# Reading a minibinder interface on ketohydroxyglutarate aldolase

A leucine sits in a surface loop of ketohydroxyglutarate aldolase from Micrococcaceae, and the 92-residue minibinder in this series gathered side chains from both helices and strands around it. The structures were all predicted, and each effect on binding was a judgment computed from the modelled interface, with nothing measured.

Target sequence: MNQASPDSVSHTYIVTVTATYTAQMEQVVSSLESSGLRVNKVLNTLGQVIGHGNEQLRGQLEQIEGVQSVDEDKVYRLPSPKDPLQ

Starting binder: PLFRYRNYEYPGYLQVITKSKLEKLKSLEEIKNFFKKAALQILDIPESEVDYIRAEVERKGNTVDVEIYIRFKDEPDAYEGYGMTFVIRPDQ

In silico complex, binder last:
């Protein structure tokens, strides 16, 4: 029997870190985790943190110091590459 | 050399780049190097495993389309290809 409830639905969030805090990514990651974000990837070059959490978490993440914005994942299909070159 | 190409659907999350970070890149070489590094982080590929990496980058309005070609040190006869689309986040 699978357990799935509406409040347990995992949303994927893309957290953009402010330029001021990109040299302190570990600090921002720690703050995000303390708020309940399950961090999946830290993208240092982009200045972003990818993680999972419930719908209610989004508003909390937006208030964390060092967070510029929070975007929610939508199903996103990358375009197929062009045919191989010889 | 033969070219082998794999088509991946990347992780089911949006690829995003901020407008300000994109605007700091002043040359084609800077742009390609930025997206090579970003792609390896997205793909969770250590640079130590990579023998050769090439990026093709095209801006299409509010997106940047990136094609990455990687040759791994342990497979010198082939390249793997990855396609990515980054949505440009507007200025606040």
């Amino acid at each position: 029997m699978n357990q799935a409830s509406p409040d347990s639905v995992s949303h994927t969030y893309i957290v953009t870190v402010t330029a001021t805090y990109t040299a302190q990514m570990e600090q921002v990651v720690s703050s995000l985790e303390s708020s309940g974000l399950r961090v999946n990837k830290v993208l240092n070059t982009l200045g972003q943190v990818i993680g999972h959490g419930n719908e209610q978490l989004r508003g909390q993440l937006e208030q964390i110091e060092g967070v510029q914005s929070v975007d929610e994942d939508k199903v996103y299909r990358l375009p197929s590459p062009k045919d191989p070159l010889q | 050399p033969l070219f082998r190409y794999r088509n991946y659907e990347y992780p089911g999350y949006l690829q995003v780049i901020t407008k300000s970070k994109l605007e700091k890149l002043k040359s084609l070489e800077e742009i390609k190097n930025f997206f090579k590094k970003a792609a390896l982080q997205i793909l969770d590929i250590p640079e130590s495993e990579v023998d050769y990496i090439r990026a093709e980058v095209e801006r299409k309005g509010n997106t940047v389309d990136v094609e990455i070609y990687i040759r791994f040190k342990d497979e010198p006869d082939a390249y793997e290809g990855y396609g990515m689309t980054f949505v440009i986040r507007p200025d606040q």

That leucine, target L46, met binder I17, K21, F34, A38, I42 and F86. Nearby, binder Q41 hydrogen-bonded to target T45 and to the backbone of N44 and T45. Every mutation below was in the binder, and each mutant was compared with the working design, the best one up to that point.

## 1. V16L+Q41T

Binder V16, in the second strand, made a backbone hydrogen bond to target Q48, while Q41 reached the target loop from the second helix. The calculation strongly disfavored this mutant and gave it no reliable placement. Threonine may be too short to replace glutamine's hydrogen bonds, though the two mutations were not separated.

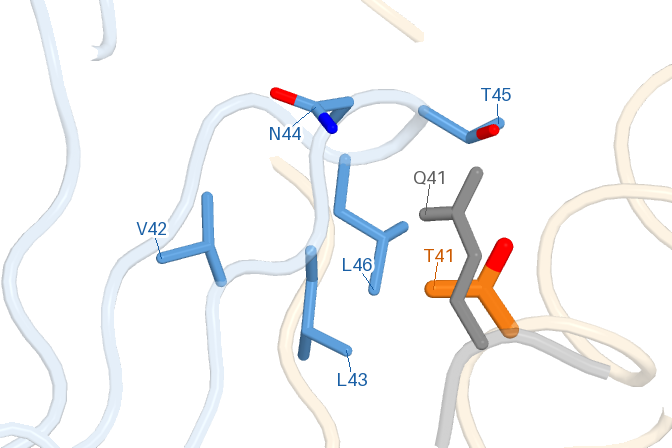
Q41T beside target V42, L43, N44, T45 and L46, with the old side chain gray, the new one orange and target residues blue. In every panel, a dashed line is a polar contact in that particular model; the discussion ignores those that don't recur across predictions.

## 2. Y13R+Q41W

Binder Y13, a loop residue, lay against target T12, K41, I50 and D73, with a backbone hydrogen bond to D73; Q41 held target N44 and T45. The mutant was predicted to bind far more weakly, and its position was uncertain. Tryptophan probably could not reproduce the amide's bonding geometry, and arginine may have repelled target K41.

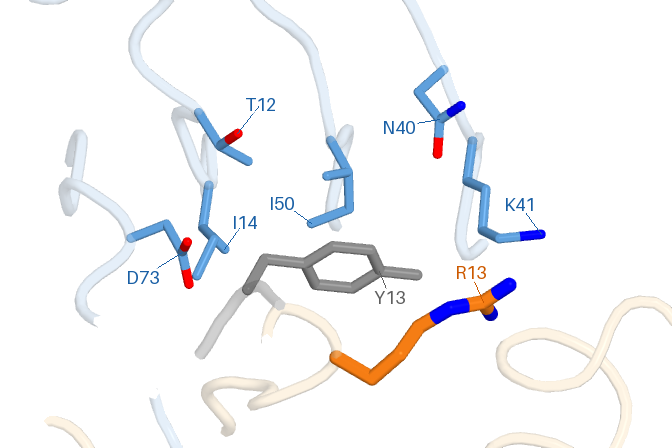
Y13R, overlaid on the earlier pose, near target T12, K41, I50 and D73.

## 3. V16T+Q41L

Binder V16 bonded to target Q48 through the backbone, and Q41 to target N44 and T45. The predicted effect was strongly negative, with no convincing complex. Leucine is close to glutamine in size but has no side-chain donor or acceptor, a plausible cost beside exposed backbone.

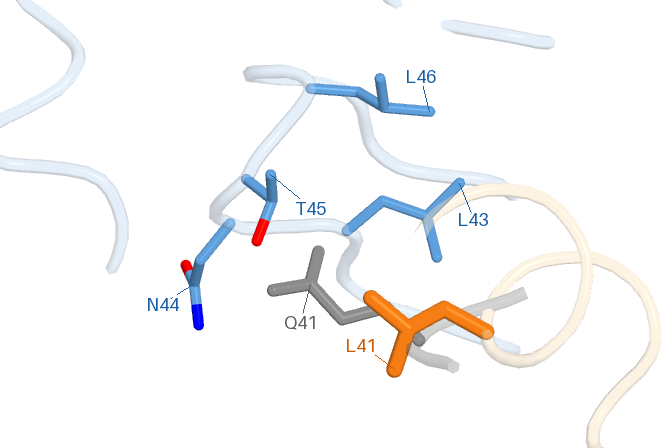
Q41L next to target L43, N44, T45 and L46.

## 4. P11I+Y13G+M84F

Binder P11, in a loop, had no consistent target contact, and M84, in the fifth strand, only grazed target L78. Y13 rested on target T12, K41, I50 and D73. This combination was strongly favored by the calculation and became the working design.

The binder shifted on the target. Neither I11 nor F84 made a lasting contact, and G13 merely brushed target D73 and V75, so their contacts do not explain the gain. Glycine may have let the loop settle differently, but none of the mutations was tested alone.

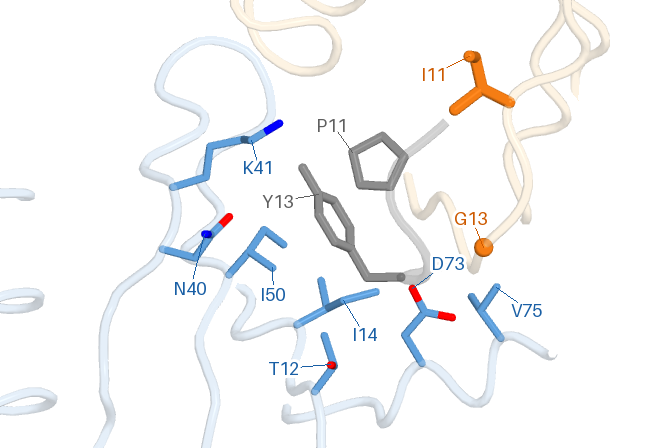
Y13G and P11I with target T12, I14, K41, I50, D73 and V75.

## 5. K37S+Q41A

Binder K37 leaned on target T45, one helical turn from Q41 and its hydrogen bonds to the same loop. Shortening both was predicted to be very damaging. No dependable pose emerged, perhaps because neither small side chain could span the gap to T45.

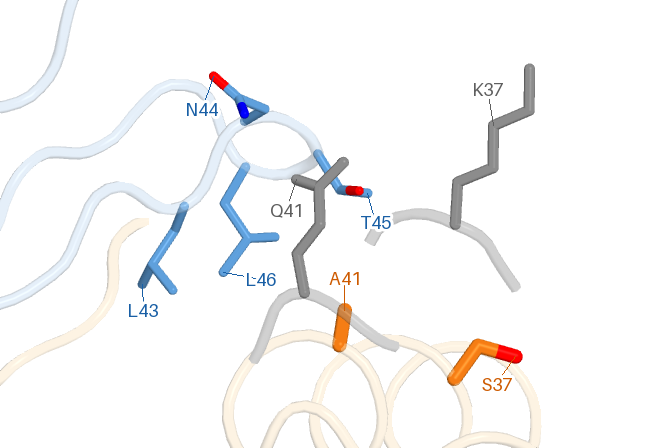
Q41A and K37S facing target L43 through L46.

## 6. Q41S+R89Q

Binder Q41 gripped target N44 and T45, and R89, in the fifth strand, formed a salt bridge with target D71. Much weaker binding was predicted, without a clear docking position. Serine is polar but probably lacked the reach, and glutamine offered no charge to pair with D71.

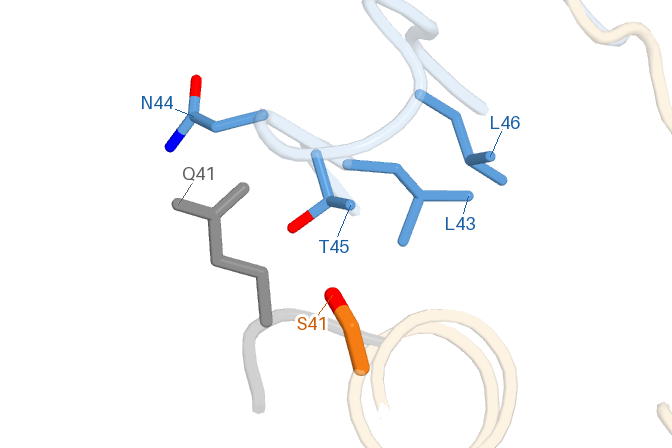
Q41S beside target L43 through L46.

## 7. V16L+Q41F

Binder V16 had its backbone bond to target Q48, and Q41 its polar contacts with target N44 and T45. The pair was heavily disfavored by the calculation, which could not place it reliably. A phenyl ring at 41 likely added bulk while leaving the loop's polar groups without partners.

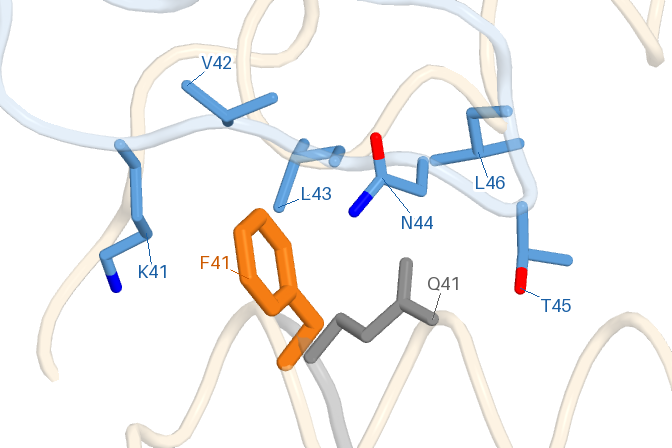
Q41F, overlaid on the earlier pose, against target K41 through L46.

## 8. K21Q+F34W+A38L

Binder K21, in the first helix, touched target L46, while F34 and A38, in the second, touched both T45 and L46. The predicted effect was sharply negative, and the complex was poorly defined. Larger side chains at 34 and 38 may have filled space that the target loop needed.

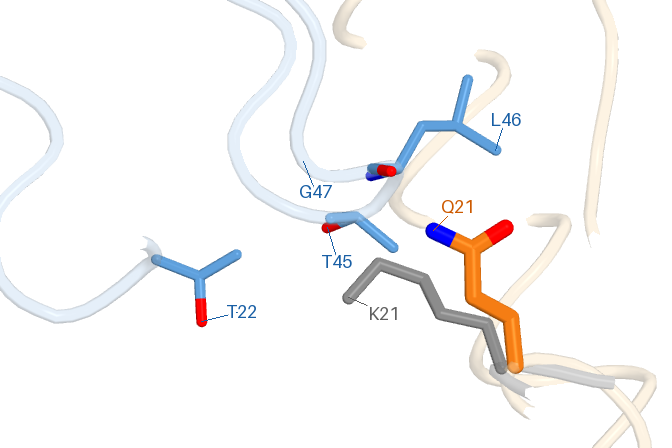
K21Q, overlaid on the earlier pose, near target T22, T45, L46 and G47.

## 9. G13W+I42Y

Binder G13 skimmed target D73 and V75. I42, in the second helix, met target L43 and made a backbone hydrogen bond to target K41. The mutant was predicted to bind much more weakly.

The pose moved, with W13 only grazing target D73 and K74, and Y42 keeping the backbone bond but lying against K41. Binder Q92 gained contact with target Q68, but L14 lost target I14 and its bond to D73, and I17 lost target L46. The large rings may have levered the binder off these hydrophobic contacts.

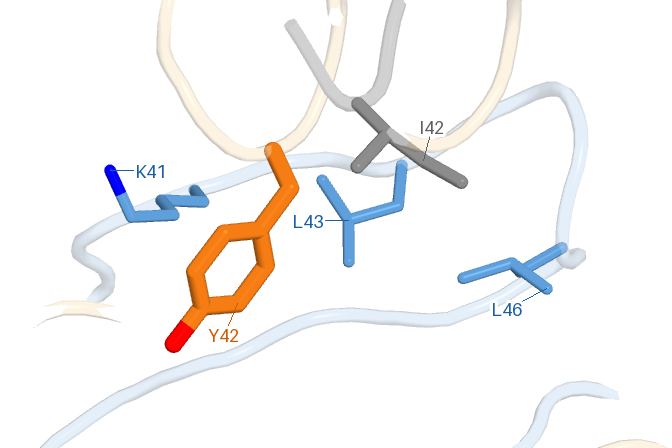
I42Y among target K41, L43 and L46.

## 10. I42M+R89Y+D91Q

Binder I42 sat on target L43, R89 paired with target D71, and the loop residue D91 lightly touched target Q68. The calculation disfavored this set by a wide margin.

M42 kept the backbone bond to target K41 and reached both L43 and L46. Y89 rested on target D71, Q91 had no regular partner, and binder D44 gained a salt bridge to target K41. Losing the charge pair with D71 may have outweighed these additions.

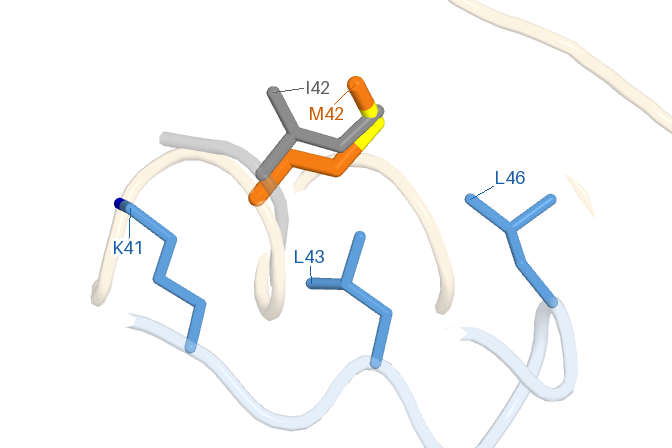
I42M with target K41, L43 and L46.

## 11. L14R+A38I+R89Q

Binder L14, in a loop, lay against target I14 and D73, with a backbone hydrogen bond to D73. A38 faced target T45 and L46, and R89 bridged to target D71. These mutations were predicted to be highly damaging, leaving no trustworthy pose. A charge against I14, crowding at 38 and the missing salt bridge could each have contributed.

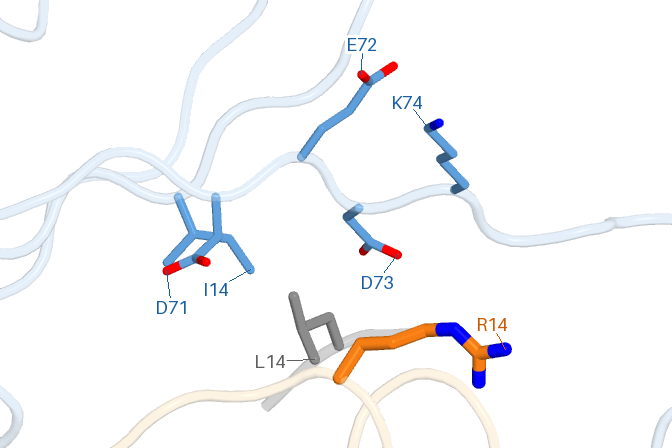
L14R, overlaid on the earlier pose, near target I14 and D71 through K74.

## 12. L14F+Q41E+F86L

Binder L14 contacted target I14 and D73, Q41 bonded to target N44 and T45, and F86, in the fifth strand, met target L46. Predicted binding fell steeply.

In the shifted pose, E41 still hydrogen-bonded to the loop and L86 still touched L46, but F14 had no stable contact. That loss is one candidate cause; another is the cost of partly burying a charged glutamate.

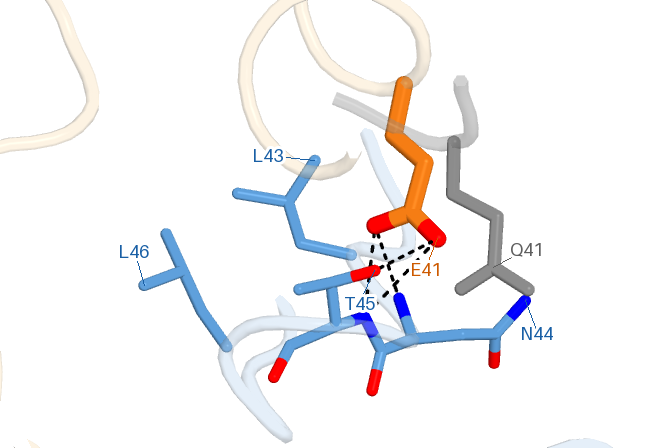
Q41E beside target L43 through L46.

## 13. L14Y+I17L

Binder L14 covered target I14 and D73, and I17, in the second strand, pressed against target L46. The mutant was strongly disfavored by the calculation. The binder moved, Y14 met target I50 instead, and L17 scarcely reached L46. Side-chain shape probably mattered here, since even isoleucine's isomer did not preserve the contact in this pairing.

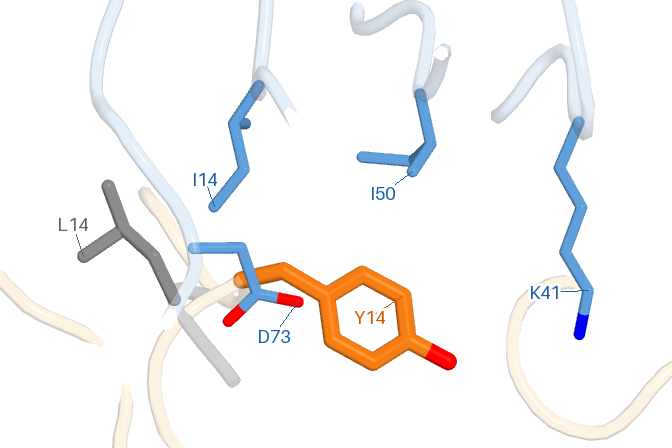
L14Y with target I14, K41, I50 and D73, the old binder overlaid on the new pose.

## 14. K21A+F34T

Binder K21 and F34 both flanked target L46, and F34 also touched T45. The predicted effect was large and negative. A21 no longer held a contact, T34 reached only T45, and binder Q41 traded its packing against target T45 for L43. Removing lysine's hydrocarbon stem and the phenyl ring likely left L46 less buried.

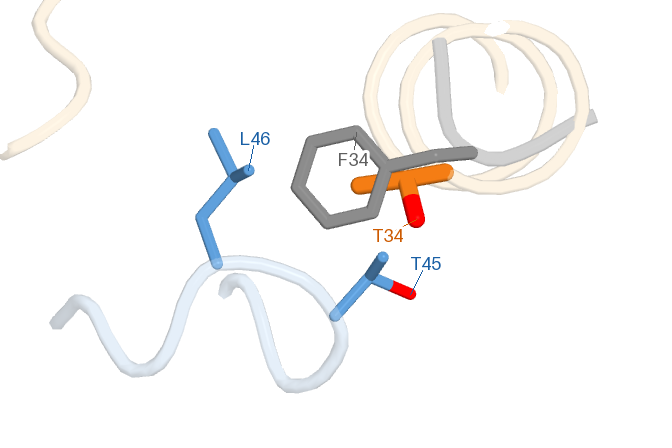
F34T beside target T45 and L46.

## 15. F34H+I42L+R89H

Binder F34 lay on target T45 and L46, I42 on target L43, and R89 paired with target D71. The calculation predicted far weaker binding and found no reliable arrangement. Histidine is more polar than phenylalanine and, unlike arginine, mostly neutral, so it may have suited neither site.

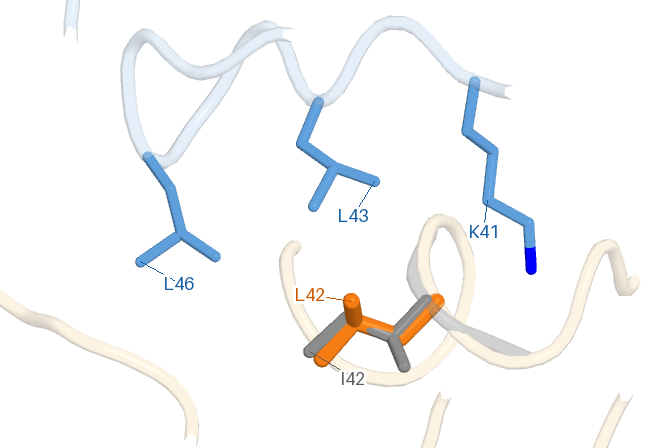
I42L, overlaid on the earlier pose, with target K41, L43 and L46.

## 16. G13S+Q41L+D91L

Binder G13 grazed target D73 and V75, D91 grazed target Q68, and Q41 bonded to target N44 and T45. The combination was predicted to be severely damaging, and its placement was unresolved. As in mutant 3, losing the amide at 41 seems the simplest explanation.

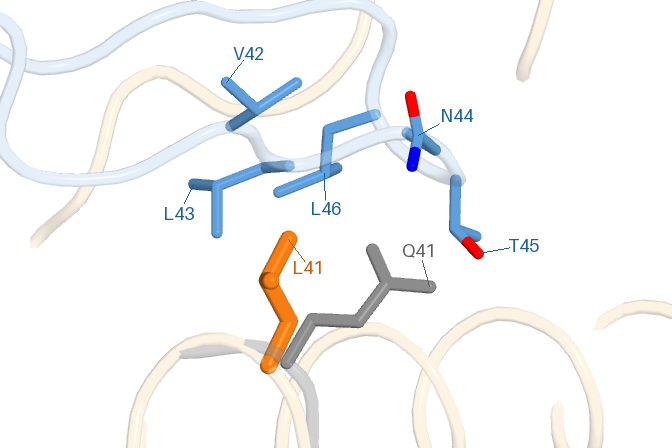
Q41L, overlaid on the earlier pose, near target V42 through L46.

## 17. K37R+A38R

Binder K37 touched target T45, and A38 sat close against T45 and L46. The calculation heavily disfavored the two arginines and produced no credible complex. K37R preserves charge, so the likelier problem was a long, charged chain in the space of a methyl group at 38.

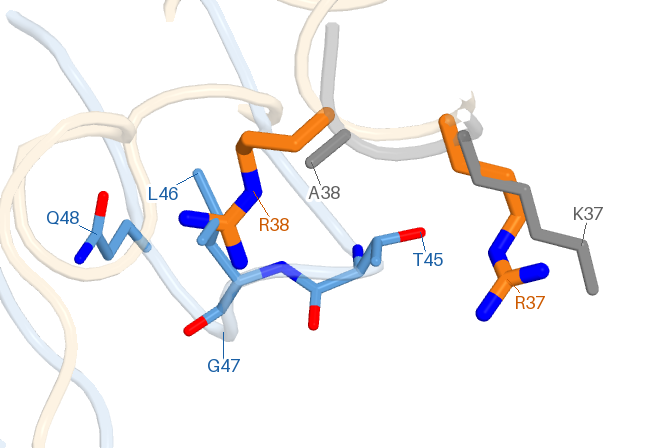
A38R and K37R, overlaid on the earlier pose, beside target T45 through Q48.

## 18. I17H+T18K+D44Y

Binder I17 contacted target L46, its strand neighbor T18 brushed target T16 and Q68, and the loop residue D44 just reached target K41. The mutant was predicted to bind far more weakly. With no dependable pose, the cause was unclear, although a polar histidine would be a poor partner for L46.

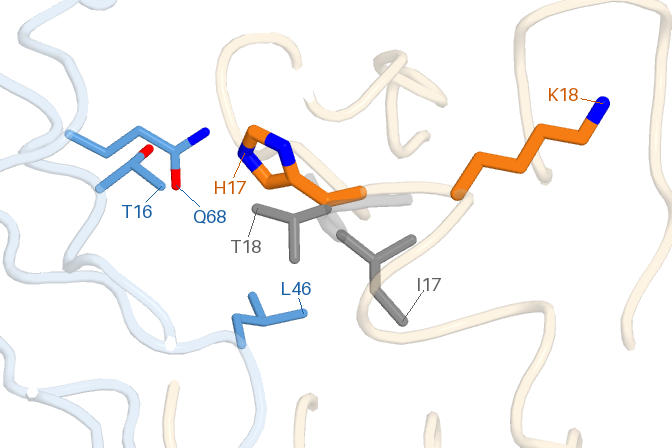
I17H and T18K with target T16, L46 and Q68.

## 19. V16L+D91T

Binder V16 made its backbone hydrogen bond to target Q48, and D91 had only glancing contact with target Q68. This mutant was predicted to bind more tightly and became the working design.

L16 kept the backbone bond and also packed against target I14 and D71, while T91 still only skimmed Q68. Leucine's longer reach is a plausible reason, though it was not tested alone. The result also suggests that mutants 1 and 7, which shared V16L, suffered from losing Q41.

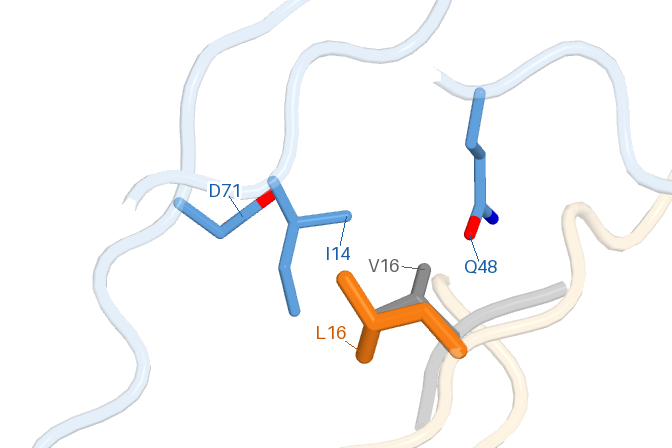
V16L with target I14, Q48 and D71.

## What this target wants from a binder

The best design was mutant 19, carrying P11I+Y13G+V16L+M84F+D91T. The calculation strongly favored it over the start and modelled its interface with confidence.

Final binder: PLFRYRNYEYIGGLQLITKSKLEKLKSLEEIKNFFKKAALQILDIPESEVDYIRAEVERKGNTVDVEIYIRFKDEPDAYEGYGFTFVIRPTQ

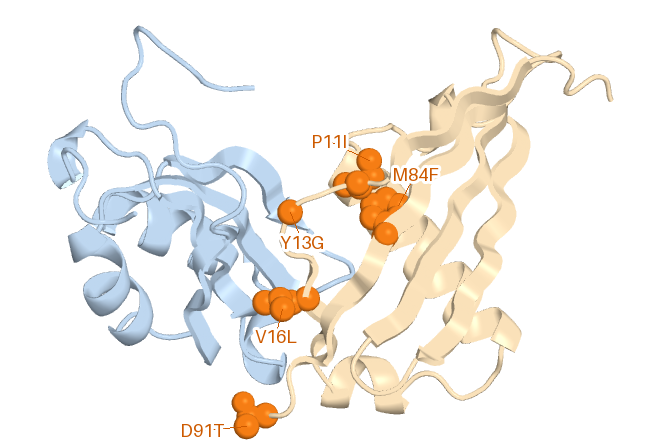
The final complex, with the target pale blue, the binder pale orange and side chains that differ from the start as orange spheres.

The predictions favored a snug, largely hydrophobic cradle for target L46, built from binder I17, K21, F34, A38, I42 and F86, with K37 against target T45. They also favored glutamine at 41 to hydrogen-bond with target N44 and T45. Every mutant that replaced it was strongly disfavored, although each carried other mutations too.

Elsewhere, the favored design had leucines at binder 14 and 16 against target I14, backbone hydrogen bonds to target K41, Q48 and D73, and arginine at 89 opposite target D71. Glycine at 13 was favored as part of a set with I11 and F84.

The predictions argued against combinations that enlarged binder A38, put an aromatic or charged residue at 14, made 17 or 34 polar, or removed the positive charge at 89.